# Side-chain replacements in a minibinder against cytidine deaminase

A leucine set among the glutamates and lysines of a helix marks this site on cytidine deaminase from Bacillota, with neighbouring loops supplying asparagines and backbone groups. All structures and binding outcomes described here are computed, and none comes from an experiment.

Target sequence: MIIFYRKAFSMKVYELSDKDKELIEAALEMEKQNHDYGLHYRVVACALRCGNGEVYRGINIGKIHNSCAEYVAFGAAISNGQREFDTIVAVHAEAKNNIVTPCGNCRQLMMEYCPDIFVIINDETGKPVKVRARELLPYAYEEIIINDC

Starting binder sequence: NDDEFYERLVLFQIDLFEMDLEKIKKMPDKKELLKELVKRGNKIIERSKEYEELAKKMKKAQERAKKALQ

The predicted pose of the binder on its target:
Amino acid sequence: MIIFYRKAFSMKVYELSDKDKELIEAALEMEKQNHDYGLHYRVVACALRCGNGEVYRGINIGKIHNSCAEYVAFGAAISNGQREFDTIVAVHAEAKNNIVTPCGNCRQLMMEYCPDIFVIINDETGKPVKVRARELLPYAYEEIIINDC
Amino acid sequence: NDDEFYERLVLFQIDLFEMDLEKIKKMPDKKELLKELVKRGNKIIERSKEYEELAKKMKKAQERAKKALQ
Repeated sequence: MIIFYRKAFSMKVYELSDKDKELIEAALEMEKQNHDYGLHYRVVACALRCGNGEVYRGINIGKIHNSCAEYVAFGAAISNGQREFDTIVAVHAEAKNNIVTPCGNCRQLMMEYCPDIFVIINDETGKPVKVRARELLPYAYEEIIINDC
Repeated sequence: NDDEFYERLVLFQIDLFEMDLEKIKKMPDKKELLKELVKRGNKIIERSKEYEELAKKMKKAQERAKKALQ
């Protein structure tokens, strides 16, 4: 039973395109520009490619109230009128291949706005790949819509 | 190709290590930060070992960090 269910729920994984590699490097540039900000506080940077090809970036904001780099990047994109999202990556200088996976809050955000967005992650061997955001948060919380007649 | 891309990822970690070293060296209470930087450097050395030029660059950078710690 367990082996059967693992096969039934295996993740579909996609290879990175050249544009995806460029997106990783755009996130790394953002982190490099802000490395002093993170000597005492860890800096994560994010790059988000939208449906029209425009890229928005951000770093985490994290003192008393924090926002992940992904929230900052989505905030910038949405504030500039973007509504369709293609691929996202978060990076940290010390992580394997510099890539970090999204936290649970960011997975929920993507499930609400763009469950089919590609998220760049390391696979179990450490190789950079991409998956649909829906694969990262099965059975995500869904808002209950109550019709009051 | 993919090898050039992964090499650039390792180079990024070396460059950031060197930038952090130069900033930490100027700090008044640098000792604990240098100890953590040296630990980071050991990980980067392992990641850079299959790229000959980067391995040389990283080995020199780590020696500079260890010297600063003394």

The 70-residue binder lays its first helix across target Leu28 and its neighbours, while its second helix reaches target Glu94. Each mutant alters the binder and is compared with the baseline, the best design so far.

## Mutant 1

With phenylalanine 5 changed to leucine and leucine 9 to tryptophan, the modelled interface deteriorates sharply. In the first helix, position 5 leaves target Lys21 and Ile24 for Asn97 and Pro128, and the tryptophan hydrogen-bonds to the backbone of target Ala95. The binder shifts, perhaps to accommodate the indole, and its Asp2 loses a salt bridge to target Lys21.

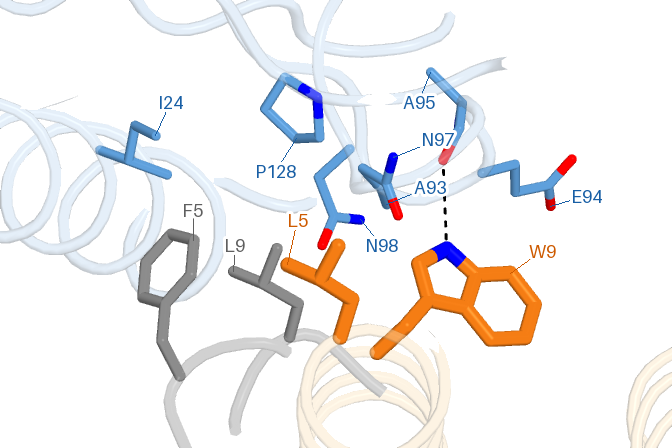
Leucine 9 to tryptophan and phenylalanine 5 to leucine, with old side chains gray, new ones orange and target residues, including Ile24, Ala95 and Asn97, blue. The close-ups each come from a single predicted structure, whose polar contacts are dashed; the discussion ignores those that don't recur across predictions.

## Mutant 2

Pairing phenylalanine 5 to leucine with phenylalanine 12 to histidine improves the modelled interface. Binder Leu5 rests against target Ile24 and Pro128. Midway along the first helix, the histidine retains contact with target Leu28 and hydrogen-bonds to Glu31, which phenylalanine cannot do. A polar ring plausibly suits this partly charged surface, although neither replacement is tested alone. Both enter the baseline.

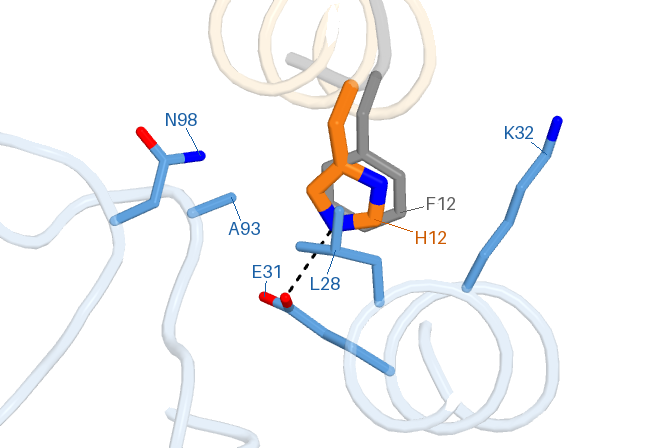
Phenylalanine 12 to histidine, beside target Leu28, Glu31 and Lys32.

## Mutant 3

The modelled interface deteriorates greatly on changing leucine 9 to tyrosine. The leucine nestles against target Leu28 and Asn98, whereas the mutant cannot be placed reliably. The space probably does not admit a large aromatic ring, consistent with the earlier tryptophan.

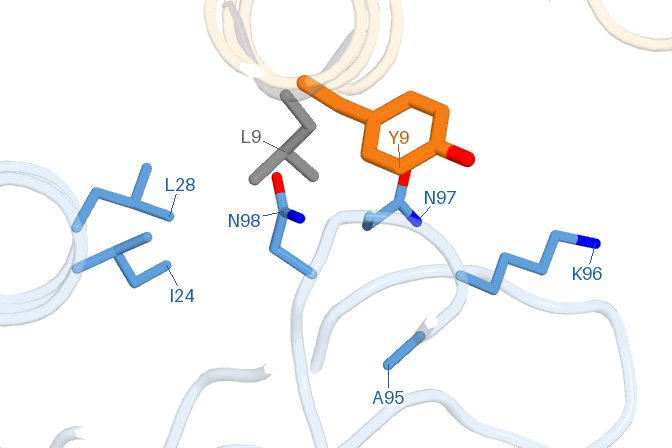
Leucine 9 to tyrosine, near target Leu28, Asn97 and Asn98.

## Mutant 4

Arginine 8 to asparagine, together with arginine 47 to histidine, makes the modelled interface deteriorate severely. Position 8 trades a salt bridge with target Glu25 and packing against Leu28 for a hydrogen bond to Glu25. In the second helix, position 47 loses target Asn97 and Asn98. Shorter reach may matter at either position.

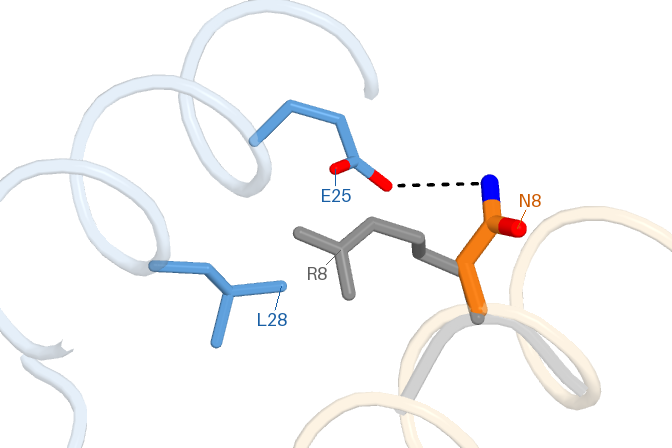
Arginine 8 to asparagine, with target Glu25 and Leu28.

## Mutant 5

When glutamine 13 is changed to asparagine, the modelled interface improves. This first-helix residue still touches target Ala93 and hydrogen-bonds to its backbone, and now also bonds to Asn98, although the backbone of binder Leu9 loses its own bond to that residue. Removing one methylene appears to position the amide better against the loop. The replacement is carried forward.

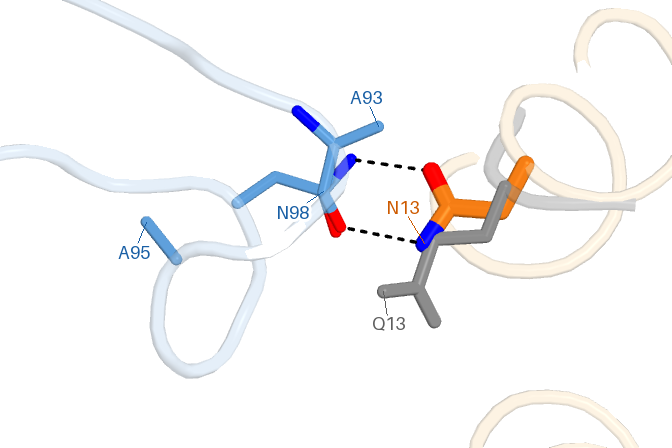
Glutamine 13 to asparagine, beside target Ala93, Ala95 and Asn98.

## Mutant 6

Changing tyrosine 6 to phenylalanine causes a large deterioration of the modelled interface. The tyrosine, early in the first helix, lies against target Asn97 and Pro128, and without its hydroxyl no dependable binding mode is predicted. These packing contacts do not explain why the hydroxyl matters.

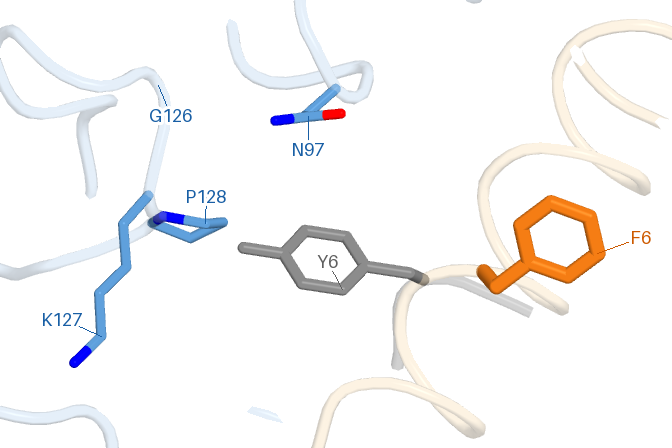
Tyrosine 6 to phenylalanine, overlaid on the baseline pose near target Asn97 and Pro128.

## Mutant 7

This mutant combines arginine 8 to tyrosine with asparagine 13 to phenylalanine, and the modelled interface deteriorates steeply. Its placement is uncertain. Tyrosine cannot reproduce the salt bridge to target Glu25, nor phenylalanine the hydrogen bonds to target Ala93 and Asn98, so either could be responsible.

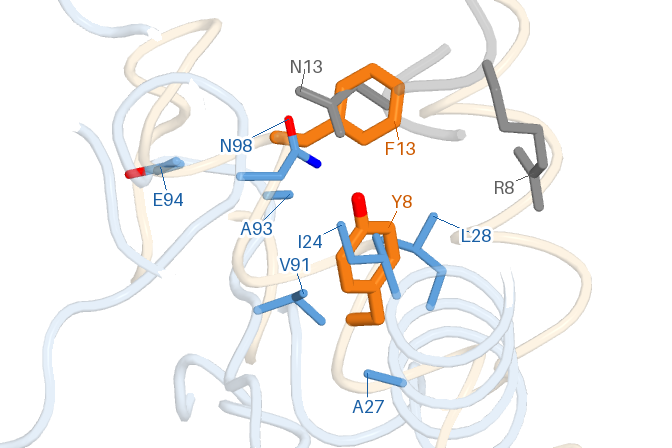
Arginine 8 to tyrosine and asparagine 13 to phenylalanine, overlaid on the baseline pose near target Leu28, Ala93 and Asn98.

## Mutant 8

The modelled interface deteriorates with aspartate 15 to isoleucine and arginine 47 to asparagine. The first-helix aspartate forms a salt bridge with target Lys32, which isoleucine only grazes. Position 47 loses its hydrogen bond to target Asn98, and binder Asn13 its bond to target Ala93. Any of these polar losses may contribute.

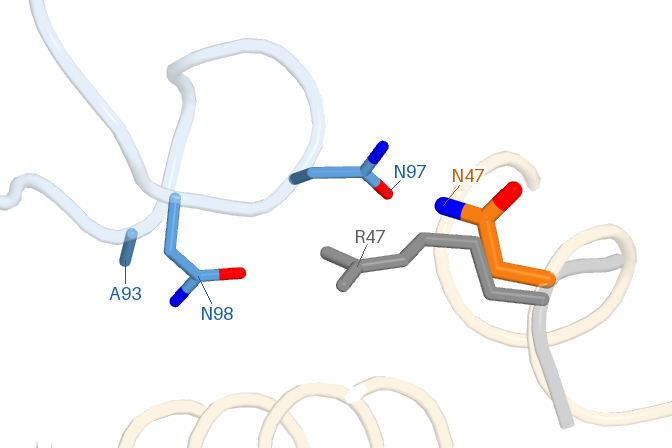
Arginine 47 to asparagine, with target Ala93, Asn97 and Asn98.

## Mutant 9

After the replacements tyrosine 6 to histidine and arginine 40 to tyrosine, the modelled interface deteriorates greatly. No convincing pose emerges. The cause could be the smaller ring facing target Asn97 and Pro128, removal of the second-helix charge that pairs with target Glu94, or both.

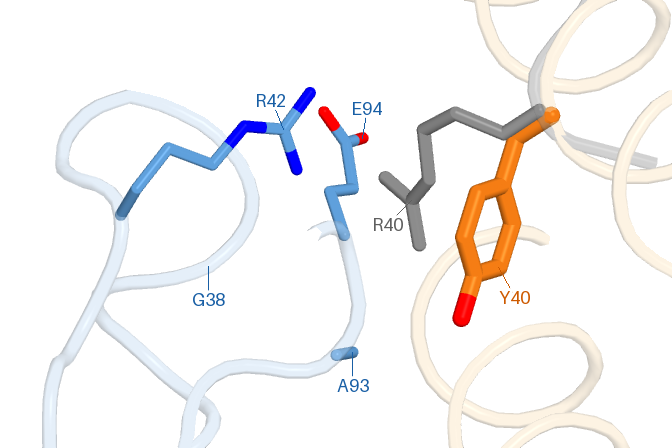
Arginine 40 to tyrosine, overlaid on the baseline pose near target Arg42 and Glu94.

## Mutant 10

Aspartate 2 to proline accompanies arginine 47 to isoleucine, and the modelled interface deteriorates sharply. The aspartate, near the binder's amino terminus, only brushes target Lys21 and Lys127, while the arginine bonds to target Asn98. Neither new residue holds a contact. Binder Asn13 and Arg40 also lose polar links to target Ala93 and Glu94, suggesting a poorer fit along that loop.

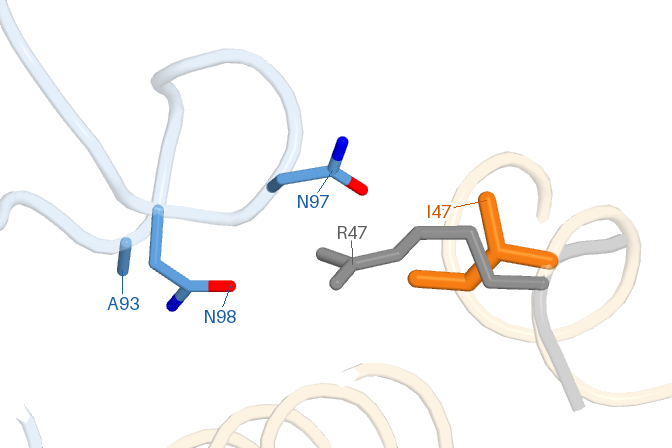
Arginine 47 to isoleucine, near target Ala93, Asn97 and Asn98.

## Mutant 11

Methionine 19 to glutamate and arginine 47 to histidine bring a severe deterioration of the modelled interface. Late in the first helix, packing against target Lys32 and His35 gives way to a salt bridge with Lys32, while binder Asp15 loses its own bridge to that lysine. The histidine meets target Lys96 instead of Asn98. The added charge seems merely to exchange one ion pair for another.

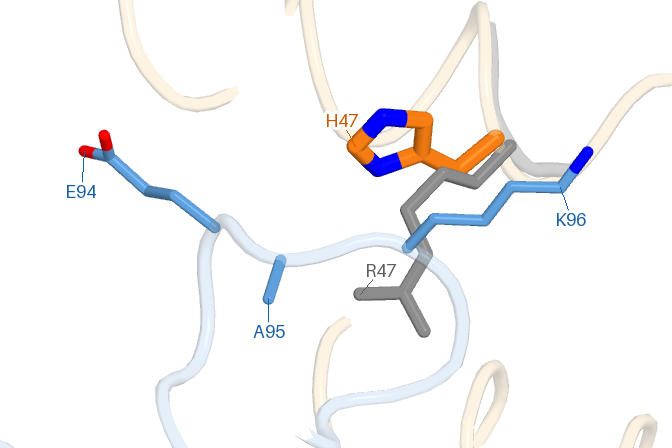
Arginine 47 to histidine, with the baseline binder overlaid on the new pose near target Glu94 and Lys96.

## Mutant 12

With leucine 33 changed to lysine and lysine 57 to arginine, the modelled interface improves. The second-helix leucine only skims target Leu39, and its successor makes no lasting contact, nor does either residue at position 57 in the third helix. Binder His12 gains packing against target Glu31, but the contacts offer no direct explanation. Both replacements join the baseline.

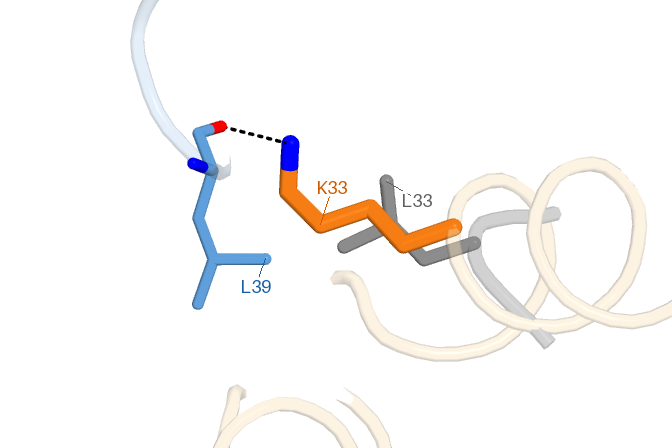
Leucine 33 to lysine, with target Leu39.

## Mutant 13

The modelled interface deteriorates drastically with leucine 5 to isoleucine and leucine 16 to histidine. Binder Leu5 contacts target Ile24 and Pro128, and binder Leu16, further along the same helix, covers target Glu31, Lys32 and His35. The mutant has no reliable pose, possibly because altered branching or added polarity disturbs this packing.

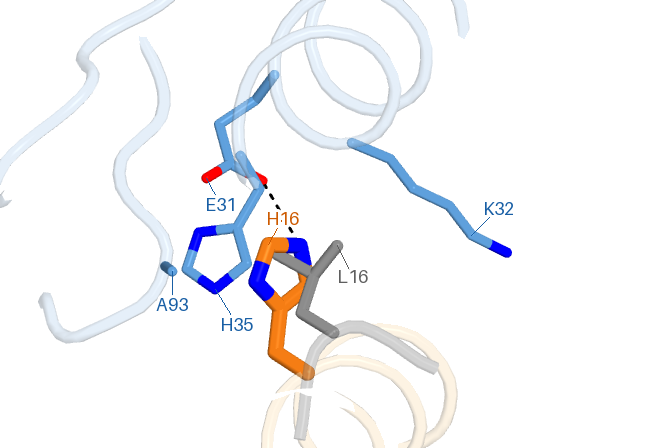
Leucine 16 to histidine, beside target Glu31, Lys32 and His35.

## Mutant 14

On changing histidine 12 to asparagine, the modelled interface deteriorates greatly. The histidine lies against target Leu28, Glu31 and Lys32 while hydrogen-bonding to Glu31, and the mutant cannot be positioned with confidence. Since asparagine also donates hydrogen bonds, the ring's reach and packing surface probably matter.

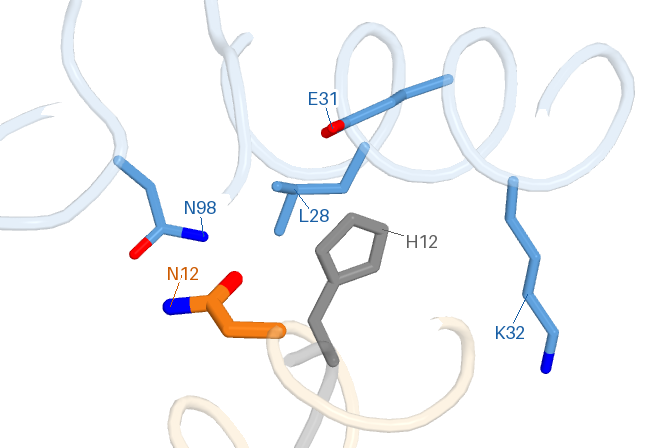
Histidine 12 to asparagine, overlaid on the baseline pose near target Leu28, Glu31 and Lys32.

## Mutant 15

Glutamate 36 to asparagine, combined with arginine 47 to tyrosine, makes the modelled interface deteriorate steeply. Position 36, in the second helix, has no stable target contact in either form. The tyrosine leans on target Lys96 instead of bonding to Asn98, and binder His12 and Asn13 lose some contacts. Position 47 is the likelier cause, though it is not isolated.

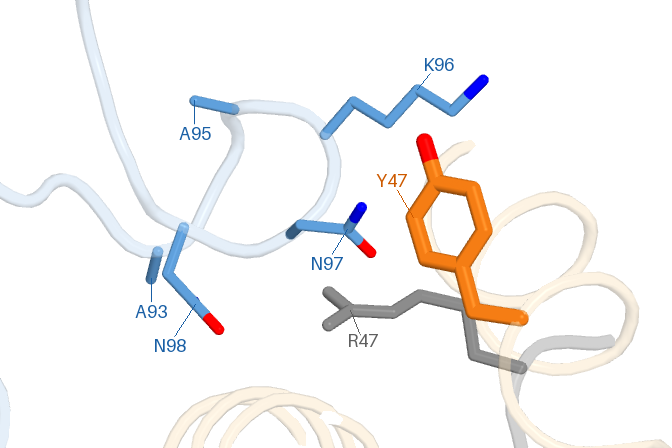
Arginine 47 to tyrosine, near target Lys96 and Asn98.

## Mutant 16

A large deterioration of the modelled interface follows histidine 12 to tryptophan and leucine 16 to tyrosine. The tryptophan keeps target Leu28 and Lys32 but loses Glu31, while the tyrosine hydrogen-bonds to Glu31 and the Lys32 backbone. Binder Arg8 and Leu9 both lose target Leu28, suggesting that the bulkier rings unseat neighbouring side chains.

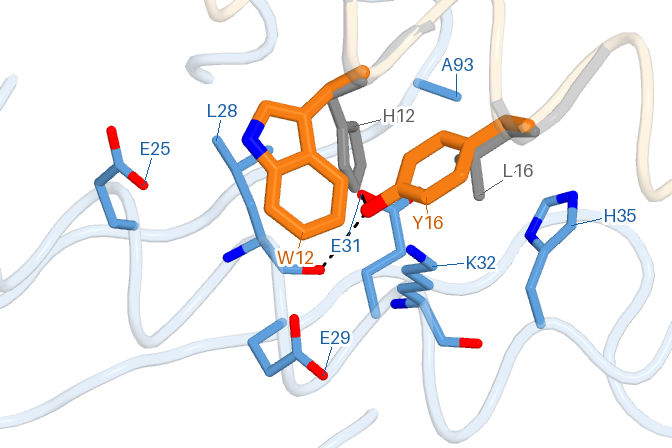
Leucine 16 to tyrosine and histidine 12 to tryptophan, with target Leu28, Glu31 and Lys32.

## Mutant 17

Changing arginine 40 to lysine leaves the modelled interface essentially unchanged. Both side chains rest against target Glu94, and lysine adds a salt bridge that arginine lacks in this baseline. Either long, positive residue appears acceptable. The baseline keeps arginine.

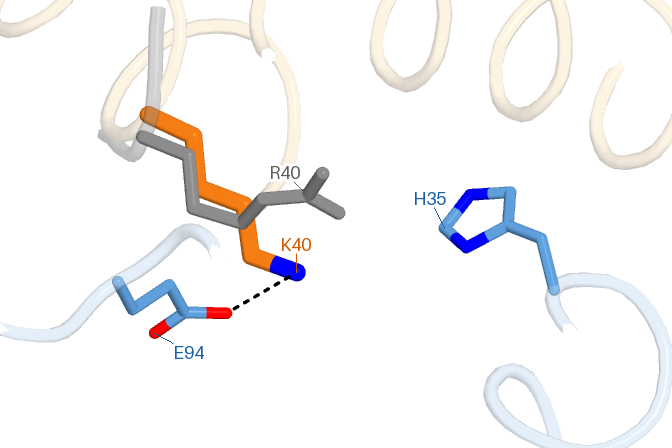
Arginine 40 to lysine, with target His35 and Glu94.

## What the target wants from a binder

The best design overall is mutant 12, whose modelled interface is confidently predicted and greatly improved over the start. It carries phenylalanine 5 to leucine, phenylalanine 12 to histidine, glutamine 13 to asparagine, leucine 33 to lysine and lysine 57 to arginine.

Final binder sequence: NDDELYERLVLHNIDLFEMDLEKIKKMPDKKEKLKELVKRGNKIIERSKEYEELAKRMKKAQERAKKALQ

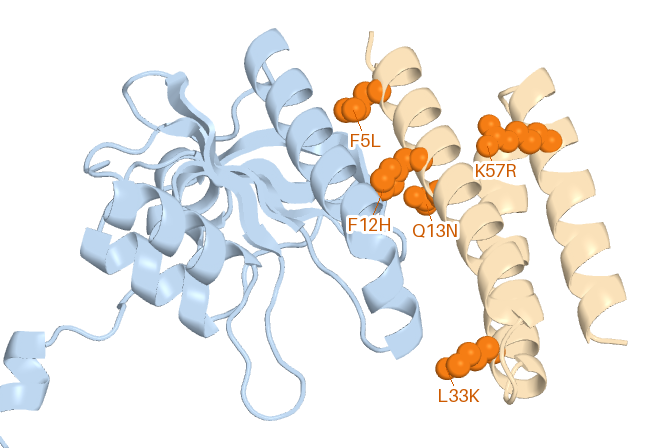
The final complex, with the target pale blue, the binder pale orange and side chains that differ from the start as orange spheres.

The predictions favor a first helix combining compact packing with well-placed polar groups. Binder Leu5 and Tyr6 cover the patch around target Pro128, binder Leu9 meets target Leu28, and binder Leu16 and Met19 lie against target Lys32 and His35. Position 12 suits a small polar ring that bonds to target Glu31, and position 13 a short amide linking target Ala93 and Asn98. Single replacements support the choices at 6, 9, 12 and 13 most directly.

Around this core, the favored design pairs binder Arg8, Asp15 and Lys23 with target Glu25, Lys32 and Asp36, respectively, and accepts arginine or lysine at position 40 beside target Glu94. Binder Arg47, which reaches target Asn98, seems worth keeping: every mutant lacking it fares worse, although each has a second replacement.

The predictions argue against large aromatics at binder positions 9, 12, 13 and 16, removing the hydroxyl at 6, shrinking the histidine at 12 to asparagine, and adding polar contacts at the expense of existing packing.